The target is the Late embryogenesis abundant protein LEA-2 subgroup domain-containing protein from Kordia.

Target sequence: MKKEILAVVGVGVLAIGYYSYKKYKVVKAIIQKLVVRPKDIKDVKLSLKKISFTISLELINNTHFDLGFTTGSIITLNNVKIYTPTGHLLADIKTNVSSLEIPAYGSYTITDLHVEMQTHSLLTQFDKMMEYIATNSLLYELTIVAFGKEFSIAT

Starting binder, a minibinder: SIEKVKIYVFRNKKGIDIYIDIITKKNGQISVLIPYYDPDEDEIKGNAYFVDNEKEAEEVAQRLIKELEEKGSVLLEVENIKF

Modelled complex:
């Protein structure tokens, strides 16, 4: 390989590396400033046998940068975990949003987070679930994937 | 901990009482609920809406009130409870 061709390839690799590093730092900074806020819980059904409900969350971009393809990255919302205030896992929902787009100071609404569980052995859990819903006390943990790395965002 | 609750009590055409509860926590979080007991299915049903301030809470409550009244529900009572 001629020295001139090797030098051109070397410069091109360095420019790509610097550009990728810069994008990664920007995307990471945006992800670290994302805020998760509960929006509503709909279709609540509480009985002595079964509990079901559907949650909506807001994922808020508190930066002046757009998150998504305009920043040169593919951002995936992989799953949402839902916990009681005491740390008990209620659900782990695969969302599989493969191209998350959130404008600067905008939000993305995560919908259709359906939870269903049996109440058979857990009367105190029934009372507690009524309380958690009424007082907005459930906790949420989102897993976002960018650049092959997982980032957790929690309430 | 709960600071105060405002409760609207409606009765629908079937005689079922439907509540609209505005729950304000001491930390400023506000929930607006529309719970009712369904005697046919023996379950508590409803929705919960989470808002940032009392103005938004009243807007949600007034929307829900309008929907209930359009379906023929009648307002029976309004209560305010402070803790």
């Amino acid at each position: 390989m001629k020295k001139e061709i090797l030098a051109v390839v070397g410069v091109g690799v360095l420019a790509i590396g610097y550009y990728s590093y810069k994008k990664y730092k920007v995307v990471k900074a945006i992800i670290q400033k994302l805020v998760v806020r509960p929006k509503d819980i709909k279709d609540v059904k509480l009985s002595l046998k079964k509990i079901s409900f559907t949650i909506s969350l807001e994922l808020i971009n508190n930066t002046h940068f757009d998150l998504g393809f305009t920043t040169g990255s593919i951002i995936t919302l992989n799953n949402v975990k839902i916990y009681t205030p005491t740390g008990h896992l209620l659900a782990d929902i695969k969302t599989n949003v493969s191209s998350l787009e959130i404008p600067a100071y905008g939000s993305y609404t995560i919908t259709d987070l359906h939870v269903e569980m049996q109440t058979h052995s857990l009367l105190t859990q029934f009372d507690k679930m009524m309380e958690y819903i009424a007082t907005n006390s459930l906790l949420y943990e989102l897993t976002i994937v960018a650049f092959g790395k997982e980032f957790s965002i929690a309430t | 901990s709960i600071e105060k609750v405002k409760i609207y009590v409606f009765r629908n055409k079937k005689g079922i009482d439907i509540y609209i509860d505005i729950i304000t926590k001491k930390n400023g979080q506000i929930s607006v609920l529309i719970p009712y007991y369904d005697p046919d299915e023996d379950e508590i049903k409803g929705n919960a809406y989470f808002v940032d301030n009392e103005k938004e809470a009243e807007e949600v409550a007034q929307r829900l009130i309008k929907e209930l009244e359009e379906k023929g529900s009648v307002l029976l009572e309004v209560e305010n409870i402070k803790f």

Nothing here was measured in a laboratory: the structures are computed, and each effect is called from a structure prediction model's interface score.

Start with strand 3 of the binder. What happens if the working design takes the substitution leucine 33 to glutamate, trading a greasy side chain for a charged one?

Prediction: the substitution is expected to reduce affinity greatly, so the working design stays as it was. Leu33 rests against the target's Ala134. With Glu33, the model no longer settles on a trustworthy placement, so there are no new contacts to read. A likely reason is that a negative charge is a poor partner for a small nonpolar residue.

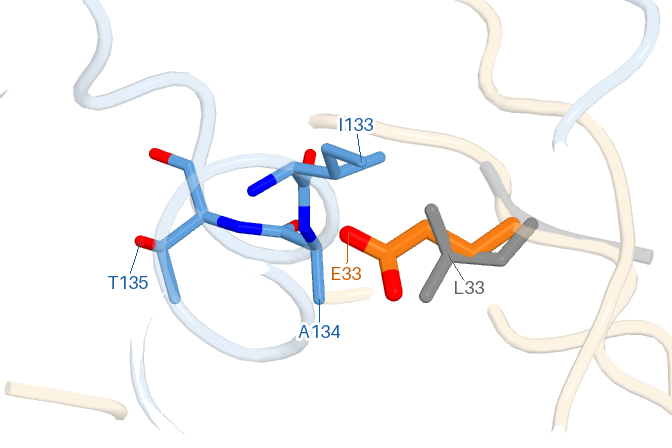
Leucine 33 to glutamate, laid onto the earlier design's pose, with the old side chain gray, the new one orange and the target's Ile133, Ala134 and Thr135 blue. Throughout, dashed lines are the polar contacts of just the one model drawn; the description keeps to bonds found in a majority of the models.

This step makes two substitutions in binder strand 4: glutamate 43 to leucine and glycine 46 to arginine. How does the pair fare?

Prediction: together they are expected to destabilize the complex severely, and neither is kept. Before the change, Glu43 lies against the target's Ser47, while Gly46 pairs backbone to backbone with the target's Val44. Afterward no reliable pose remains. Arginine's bulk where glycine had no side chain may be part of the trouble, but the pair cannot be separated here.

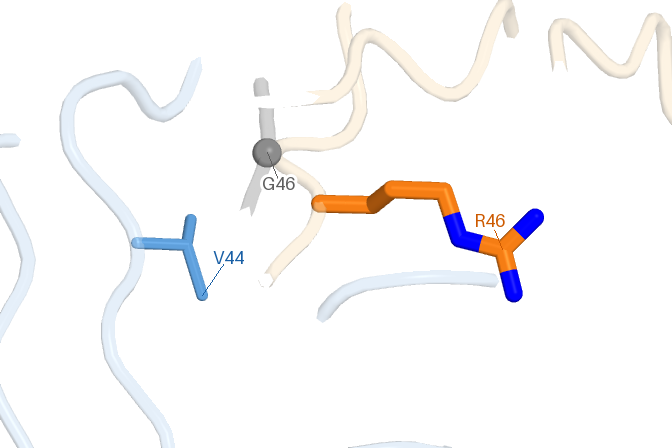
Glycine 46 to arginine, laid onto the earlier design's pose, with the target's Val44.

Proline 35, in binder strand 3, has no lasting contact with the target. What does proline 35 to valine do?

Prediction: this substitution is expected to enhance affinity, and Val35 enters the working design. The new side chain only grazes the target's Met130. Nearby, Leu33 now reaches Met130 as well as Ala134, while Ile44 lets go of Met130. The gain may come from this modest nonpolar rearrangement, though contacts so slight explain it only in part.

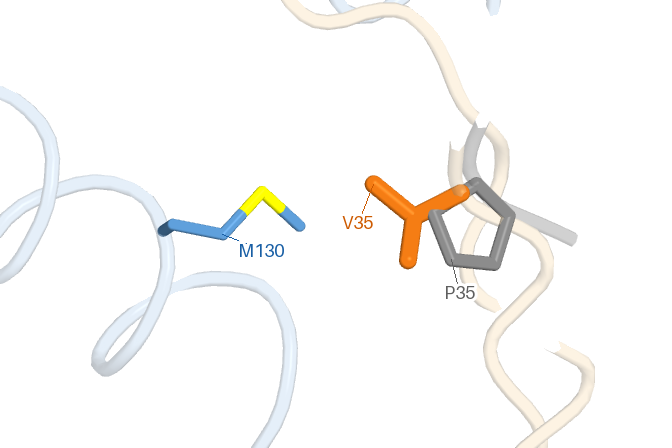
Proline 35 to valine, with the target's Met130.

Now consider tyrosine 49 to aspartate, in binder strand 4. Does an acid serve as well as an aromatic ring?

Prediction: affinity is expected to stay about the same, and Tyr49 is retained. Tyr49 lies against the target's Lys42. Asp49 forms a salt bridge with that same lysine, but it also sits near the target's Asp40, which carries the same negative charge. The attraction and the repulsion may roughly cancel.

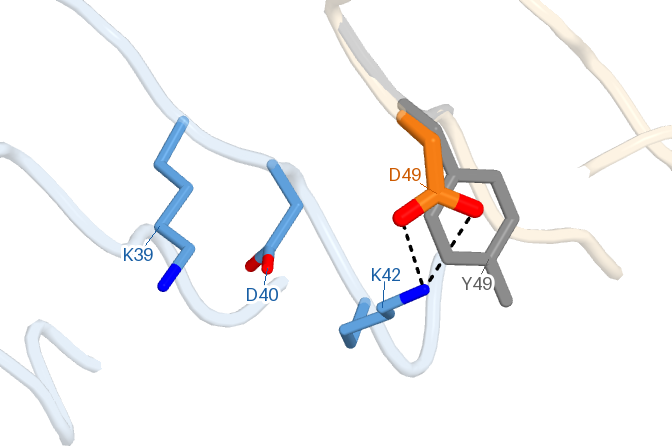
Tyrosine 49 to aspartate, with the target's Lys39, Asp40 and Lys42.

Serine 31 to alanine, in binder strand 3, removes a single hydroxyl group. Does so small a trim matter?

Prediction: yes, it is expected to reduce affinity, and Ser31 stays. The serine side chain hydrogen-bonds to the backbone of the target's Ala134, whereas Ala31 makes only slight contact there. Ile44 picks up packing against the target's Phe126, which evidently does not compensate. The lost hydrogen bond is the likeliest cause.

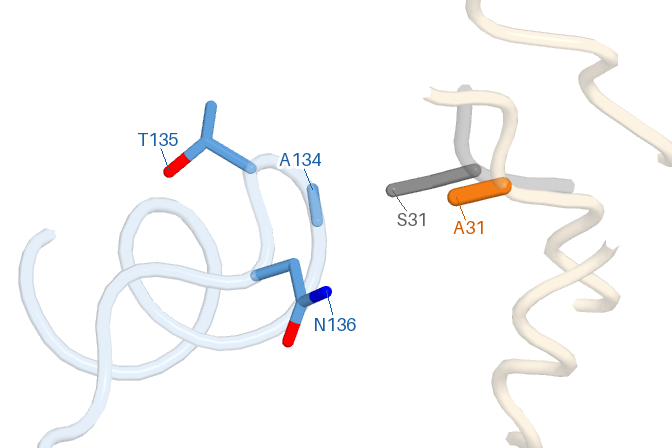
Serine 31 to alanine, with the target's Ala134, Thr135 and Asn136.

Position 46 returns, this time alone: glycine 46 to alanine. What does one added methyl group do?

Prediction: it is predicted to stabilize the complex, and Ala46 joins the working design. The backbone hydrogen bond to the target's Val44 is kept, and the methyl group adds packing against the target's Val44 and Met130. A small nonpolar side chain appears to fill space that glycine left open.

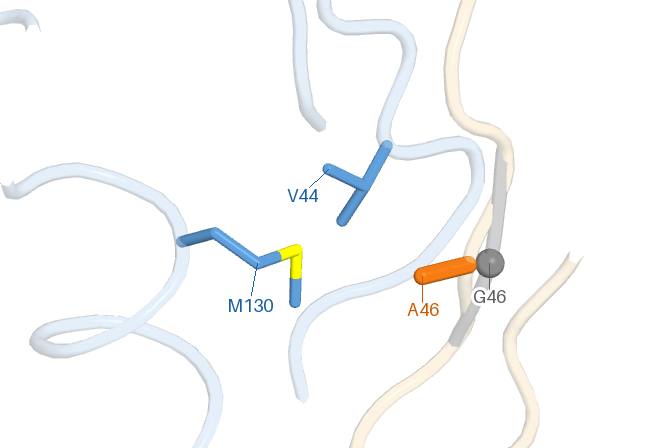
Glycine 46 to alanine, with the target's Val44 and Met130.

Leucine 76 to methionine exchanges one nonpolar side chain for another in binder strand 5. Should the interface notice?

Prediction: hardly at all; affinity is expected to be about unchanged, and Leu76 remains. Neither side chain holds a lasting contact with the target. Since the two are also similar in character, a neutral result is unsurprising.

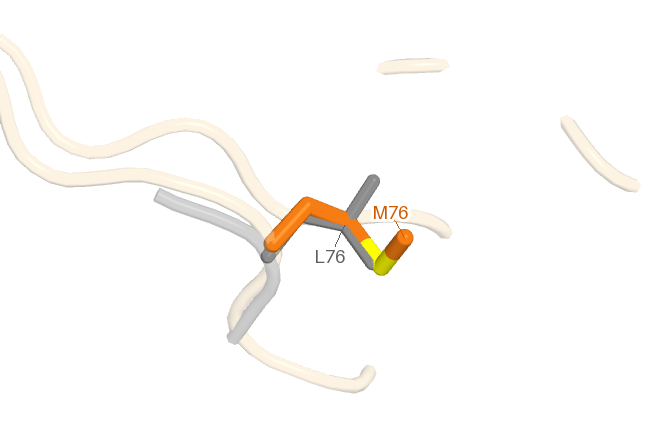
Leucine 76 to methionine, with no target residue close enough to be drawn.

Two strand 4 substitutions arrive together: glutamate 43 to aspartate and phenylalanine 50 to histidine. What becomes of the complex?

Prediction: the pair is expected to reduce affinity sharply, and the working design is unchanged. Phe50 had covered the target's Pro38, Lys39, Asp40, Ile41 and Asn136, with its backbone bonded to Lys39. His50 keeps only Lys39 and Asn136, adding a hydrogen bond to Asn136. Asp43 keeps the target's Ser47 but loses its Lys45. Histidine's smaller, more polar ring may cover this surface less well, though aspartate's share is unknown.

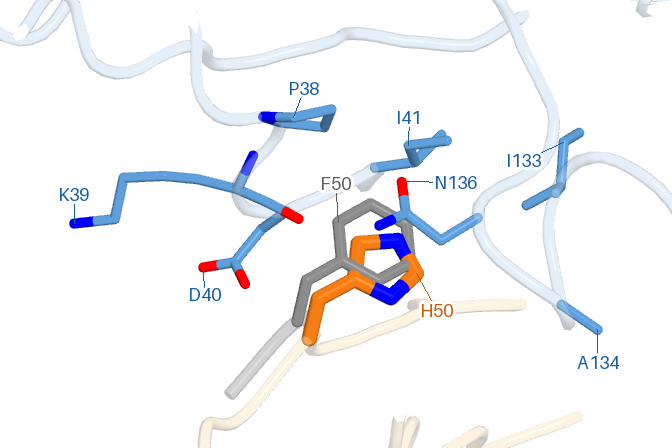
Phenylalanine 50 to histidine, with the target's Pro38, Lys39, Asp40, Ile41, Ile133, Ala134 and Asn136.

In binder strand 1, glutamate 3 to lysine reverses a charge. Does the target feel it?

Prediction: the substitution is expected to leave affinity about where it was, and Glu3 is kept. Neither residue makes a lasting contact with the target, so the reversal probably happens too far away to count.

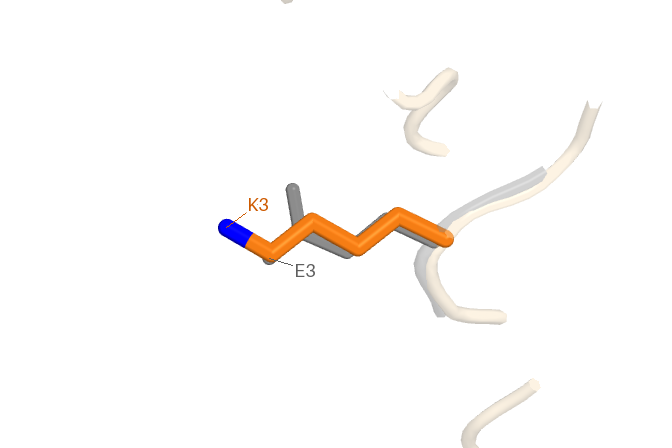
Glutamate 3 to lysine, with no target residue close enough to be drawn.

Isoleucine 23 to threonine, in binder strand 2, gives a side chain that is smaller and more polar. Is it an adequate replacement?

Prediction: no, it is predicted to destabilize the complex, and Ile23 stays. Ile23 packs against the target's Ala134, and Thr23 has no steady contact there. Losing nonpolar surface beside a nonpolar residue is a plausible reason.

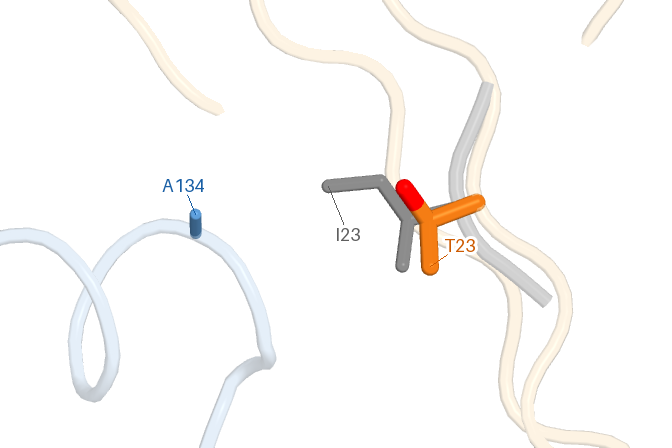
Isoleucine 23 to threonine, with the target's Ala134.

This step pairs aspartate 21 to lysine, in strand 2, with glutamine 62 to glutamate, in helix 1 of the binder. Can they matter?

Prediction: together they are expected to enhance affinity, and both Lys21 and Glu62 are carried forward. Neither position touches the target steadily before or after. The only listed change is a loss, as Ile2 eases away from the target's Thr135. The contacts therefore do not explain the gain, nor show which substitution brings it.

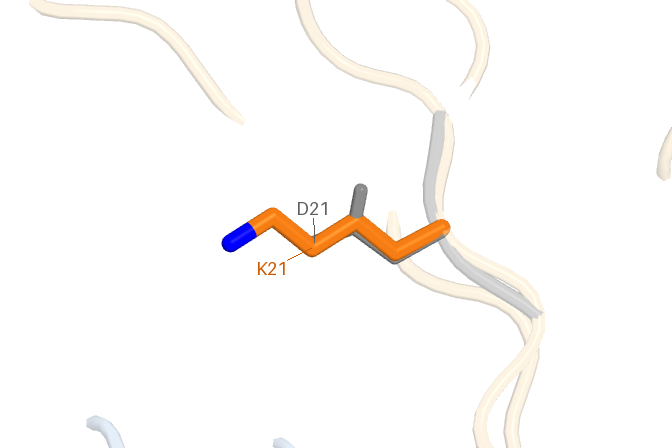
Aspartate 21 to lysine, with no target residue close enough to be drawn.

Isoleucine 2 to proline, in a binder loop, is combined with isoleucine 44 to tyrosine, in strand 4. Where does that leave the complex?

Prediction: its stability is expected to be about the same, and neither substitution is adopted. Ile2 only brushed the target's Thr135, and Pro2 has no lasting contact. Tyr44 keeps the backbone pairing with the target's Leu46 but gives up packing on Phe126, while Leu33 loses Met130. The surviving backbone pairing may help explain the tolerance.

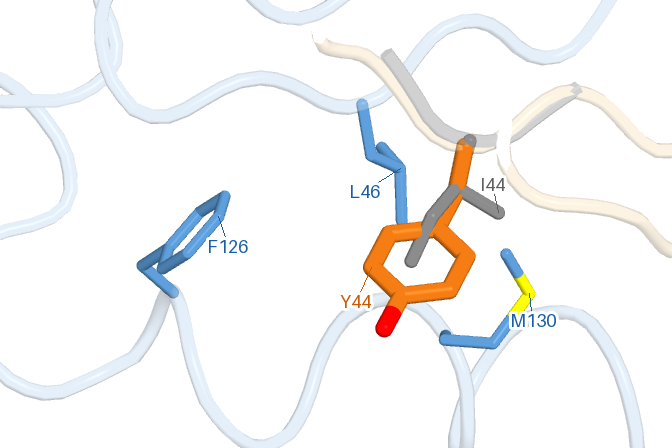
Isoleucine 44 to tyrosine, with the target's Leu46, Phe126 and Met130.

In strand 4, alanine 46 to isoleucine comes with phenylalanine 50 to tryptophan. Does more nonpolar bulk help?

Prediction: the pair is expected to reduce affinity, and Ala46 and Phe50 remain. Trp50 keeps all of Phe50's contacts and adds a side-chain hydrogen bond to the backbone of the target's Ile133. Ile46 still pairs with Val44 but exchanges Met130 for Ile133. Elsewhere, Leu33 loses Met130 and Glu43 loses Ser47. The added size may disturb these neighbors, but neither substitution can be blamed alone.

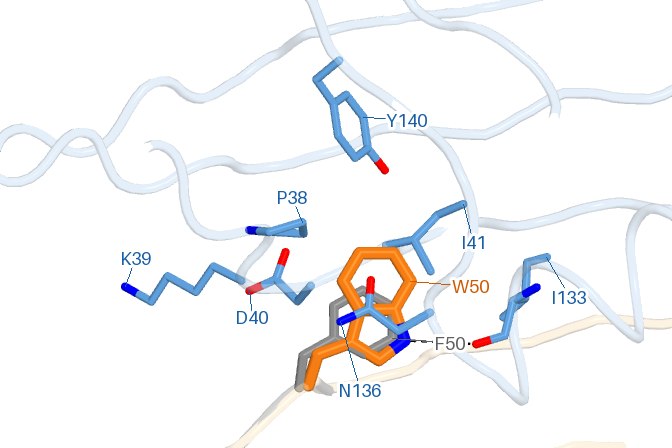
Phenylalanine 50 to tryptophan, with the target's Pro38, Lys39, Asp40, Ile41, Ile133, Asn136 and Tyr140.

Glutamate 43 to glutamine and alanine 48 to leucine, both in strand 4, are made at once. What do they do?

Prediction: they are expected to destabilize the complex greatly, and the working design stands. Gln43 keeps Glu43's contacts with the target's Lys45 and Ser47. Leu48 keeps the backbone bond to Ile41 and gains packing on Ile41 and Ile133. Yet Ile23 and Ser31 lose their contacts with Ala134, and Leu33 loses Met130. Leucine's extra bulk may push strands 2 and 3 away, though the pair leaves this unproven.

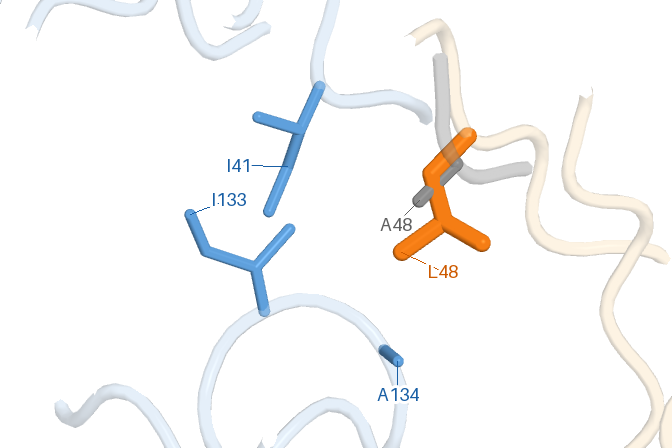
Alanine 48 to leucine, with the target's Ile41, Ile133 and Ala134.

Aspartate 52 to glutamate lengthens an acidic side chain in a binder loop. Does the extra reach pay?

Prediction: affinity is expected to hold about steady, so Asp52 is retained. Both acids form a salt bridge with the target's Arg37, and Glu52 also packs against it. Keeping the charge pairing probably matters more than the added length.

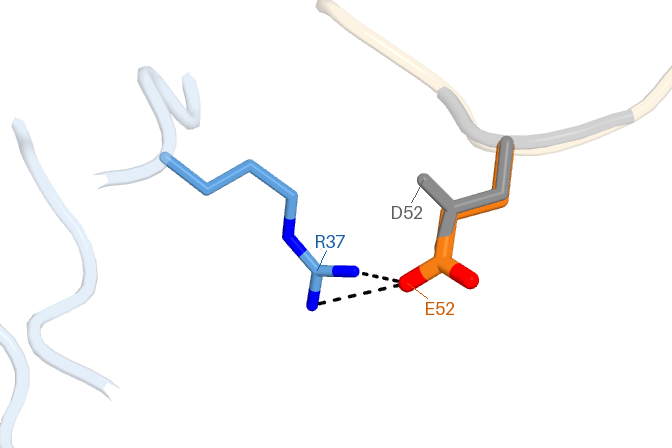
Aspartate 52 to glutamate, with the target's Arg37.

Isoleucine 44 to valine, tried alone in strand 4, shortens the side chain slightly. Is the difference felt?

Prediction: the complex is expected to be about as stable as before, and Ile44 stays. Val44 keeps the backbone pairing with the target's Leu46 but loses packing on Phe126. That side-chain contact seems to contribute little.

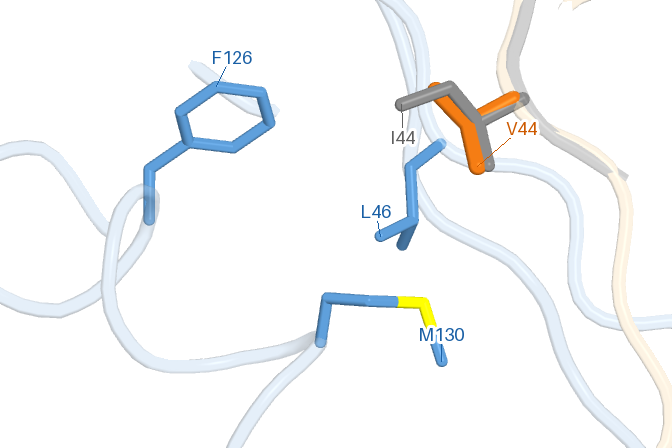
Isoleucine 44 to valine, with the target's Leu46, Phe126 and Met130.

Lysine 45 to glutamine removes a positive charge from binder strand 4. What follows?

Prediction: affinity is expected to be essentially unaltered, and the binder keeps Lys45. Both side chains make only passing contact with the target's Val44 and Lys45, which leaves little for the substitution to change.

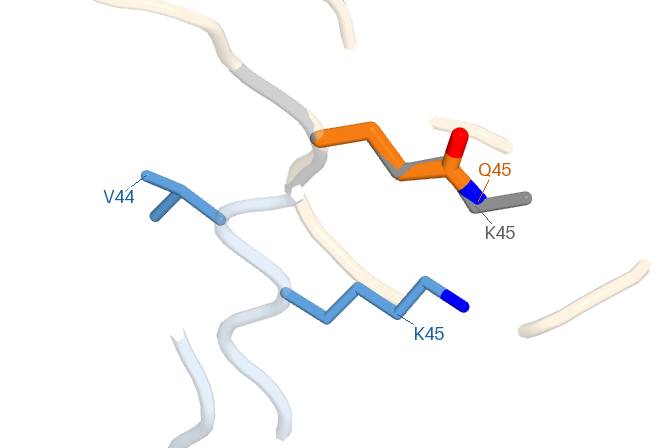
Binder lysine 45 to glutamine, with the target's Val44 and Lys45.

Alanine 48 to leucine appears again, now with phenylalanine 50 to leucine. How does this strand 4 pair do?

Prediction: it is expected to reduce affinity drastically, and neither substitution is kept. Leu48 packs on the target's Ile41, but Leu50 loses packing on Asp40 and Ile41. Ile23, Lys25 and Ser31 also lose contacts with the target's Ala134 or Thr135. Extra bulk at 48 and the missing aromatic ring at 50 could both contribute; their shares are unresolved.

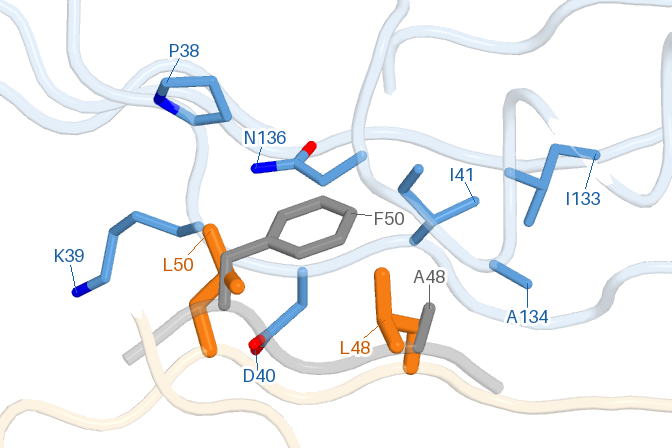
Alanine 48 and phenylalanine 50, both to leucine, with the target's Pro38, Lys39, Asp40, Ile41, Ile133, Ala134 and Asn136.

What if binder lysine 45 becomes glutamate, reversing its charge?

Prediction: affinity is expected to remain about the same, and Lys45 stays. Glu45 touches the target's Val44 and Lys45 as lightly as before. An opposite charge near the target's lysine might have helped, but no salt bridge is seen.

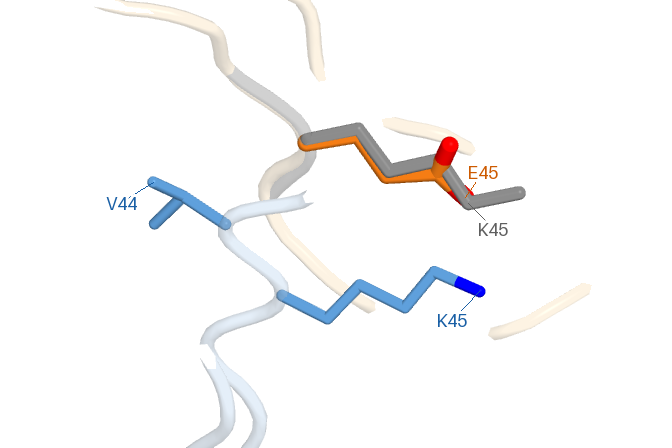
Binder lysine 45 to glutamate, with the target's Val44 and Lys45.

The best design overall is therefore the one carrying Lys21, Val35, Ala46 and Glu62, and it is predicted to bind far better than the starting design.

Final binder: SIEKVKIYVFRNKKGIDIYIKIITKKNGQISVLIVYYDPDEDEIKANAYFVDNEKEAEEVAERLIKELEEKGSVLLEVENIKF

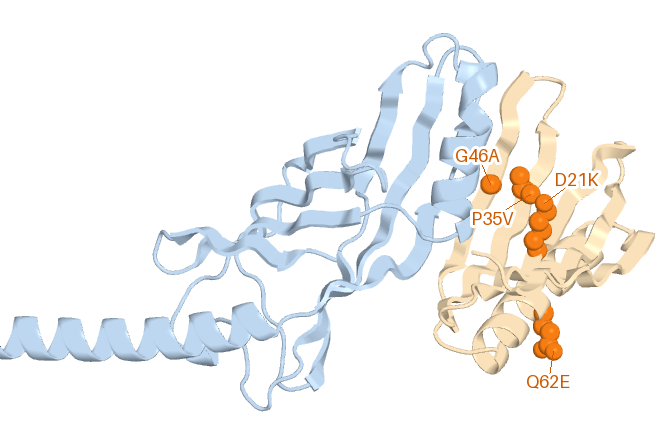
The whole final complex, with the target pale blue, the binder pale orange and the side chains that differ from the start as orange spheres.

What does this target want from a binder? The predictions favor a strand that pairs by backbone with the target's Lys39, Ile41, Val44 and Leu46, as binder strand 4 does. Along it, position 46 favors a small nonpolar side chain: alanine improves on glycine, while arginine and isoleucine appear only in losing pairs. Position 48 is best kept small, since leucine is present in two severe losses, though never alone. Position 50 favors phenylalanine's broad aromatic contact; histidine, tryptophan and leucine all accompany losses, but always with a partner substitution.

Beside that strand, the target's Ala134 and Met130 favor nonpolar side chains at 23 and 33, and a charge at 33 is one to avoid. Position 31 needs a side chain that can hydrogen-bond, as serine does. Position 52 suits an acid facing the target's Arg37, with either length accepted. Positions 44, 45 and 49 tolerate the changes tried, so they offer freedom rather than clear gains. Finally, the benefit at 21 and 62 is a reminder that a predicted improvement can arise away from the interface without the contacts revealing why.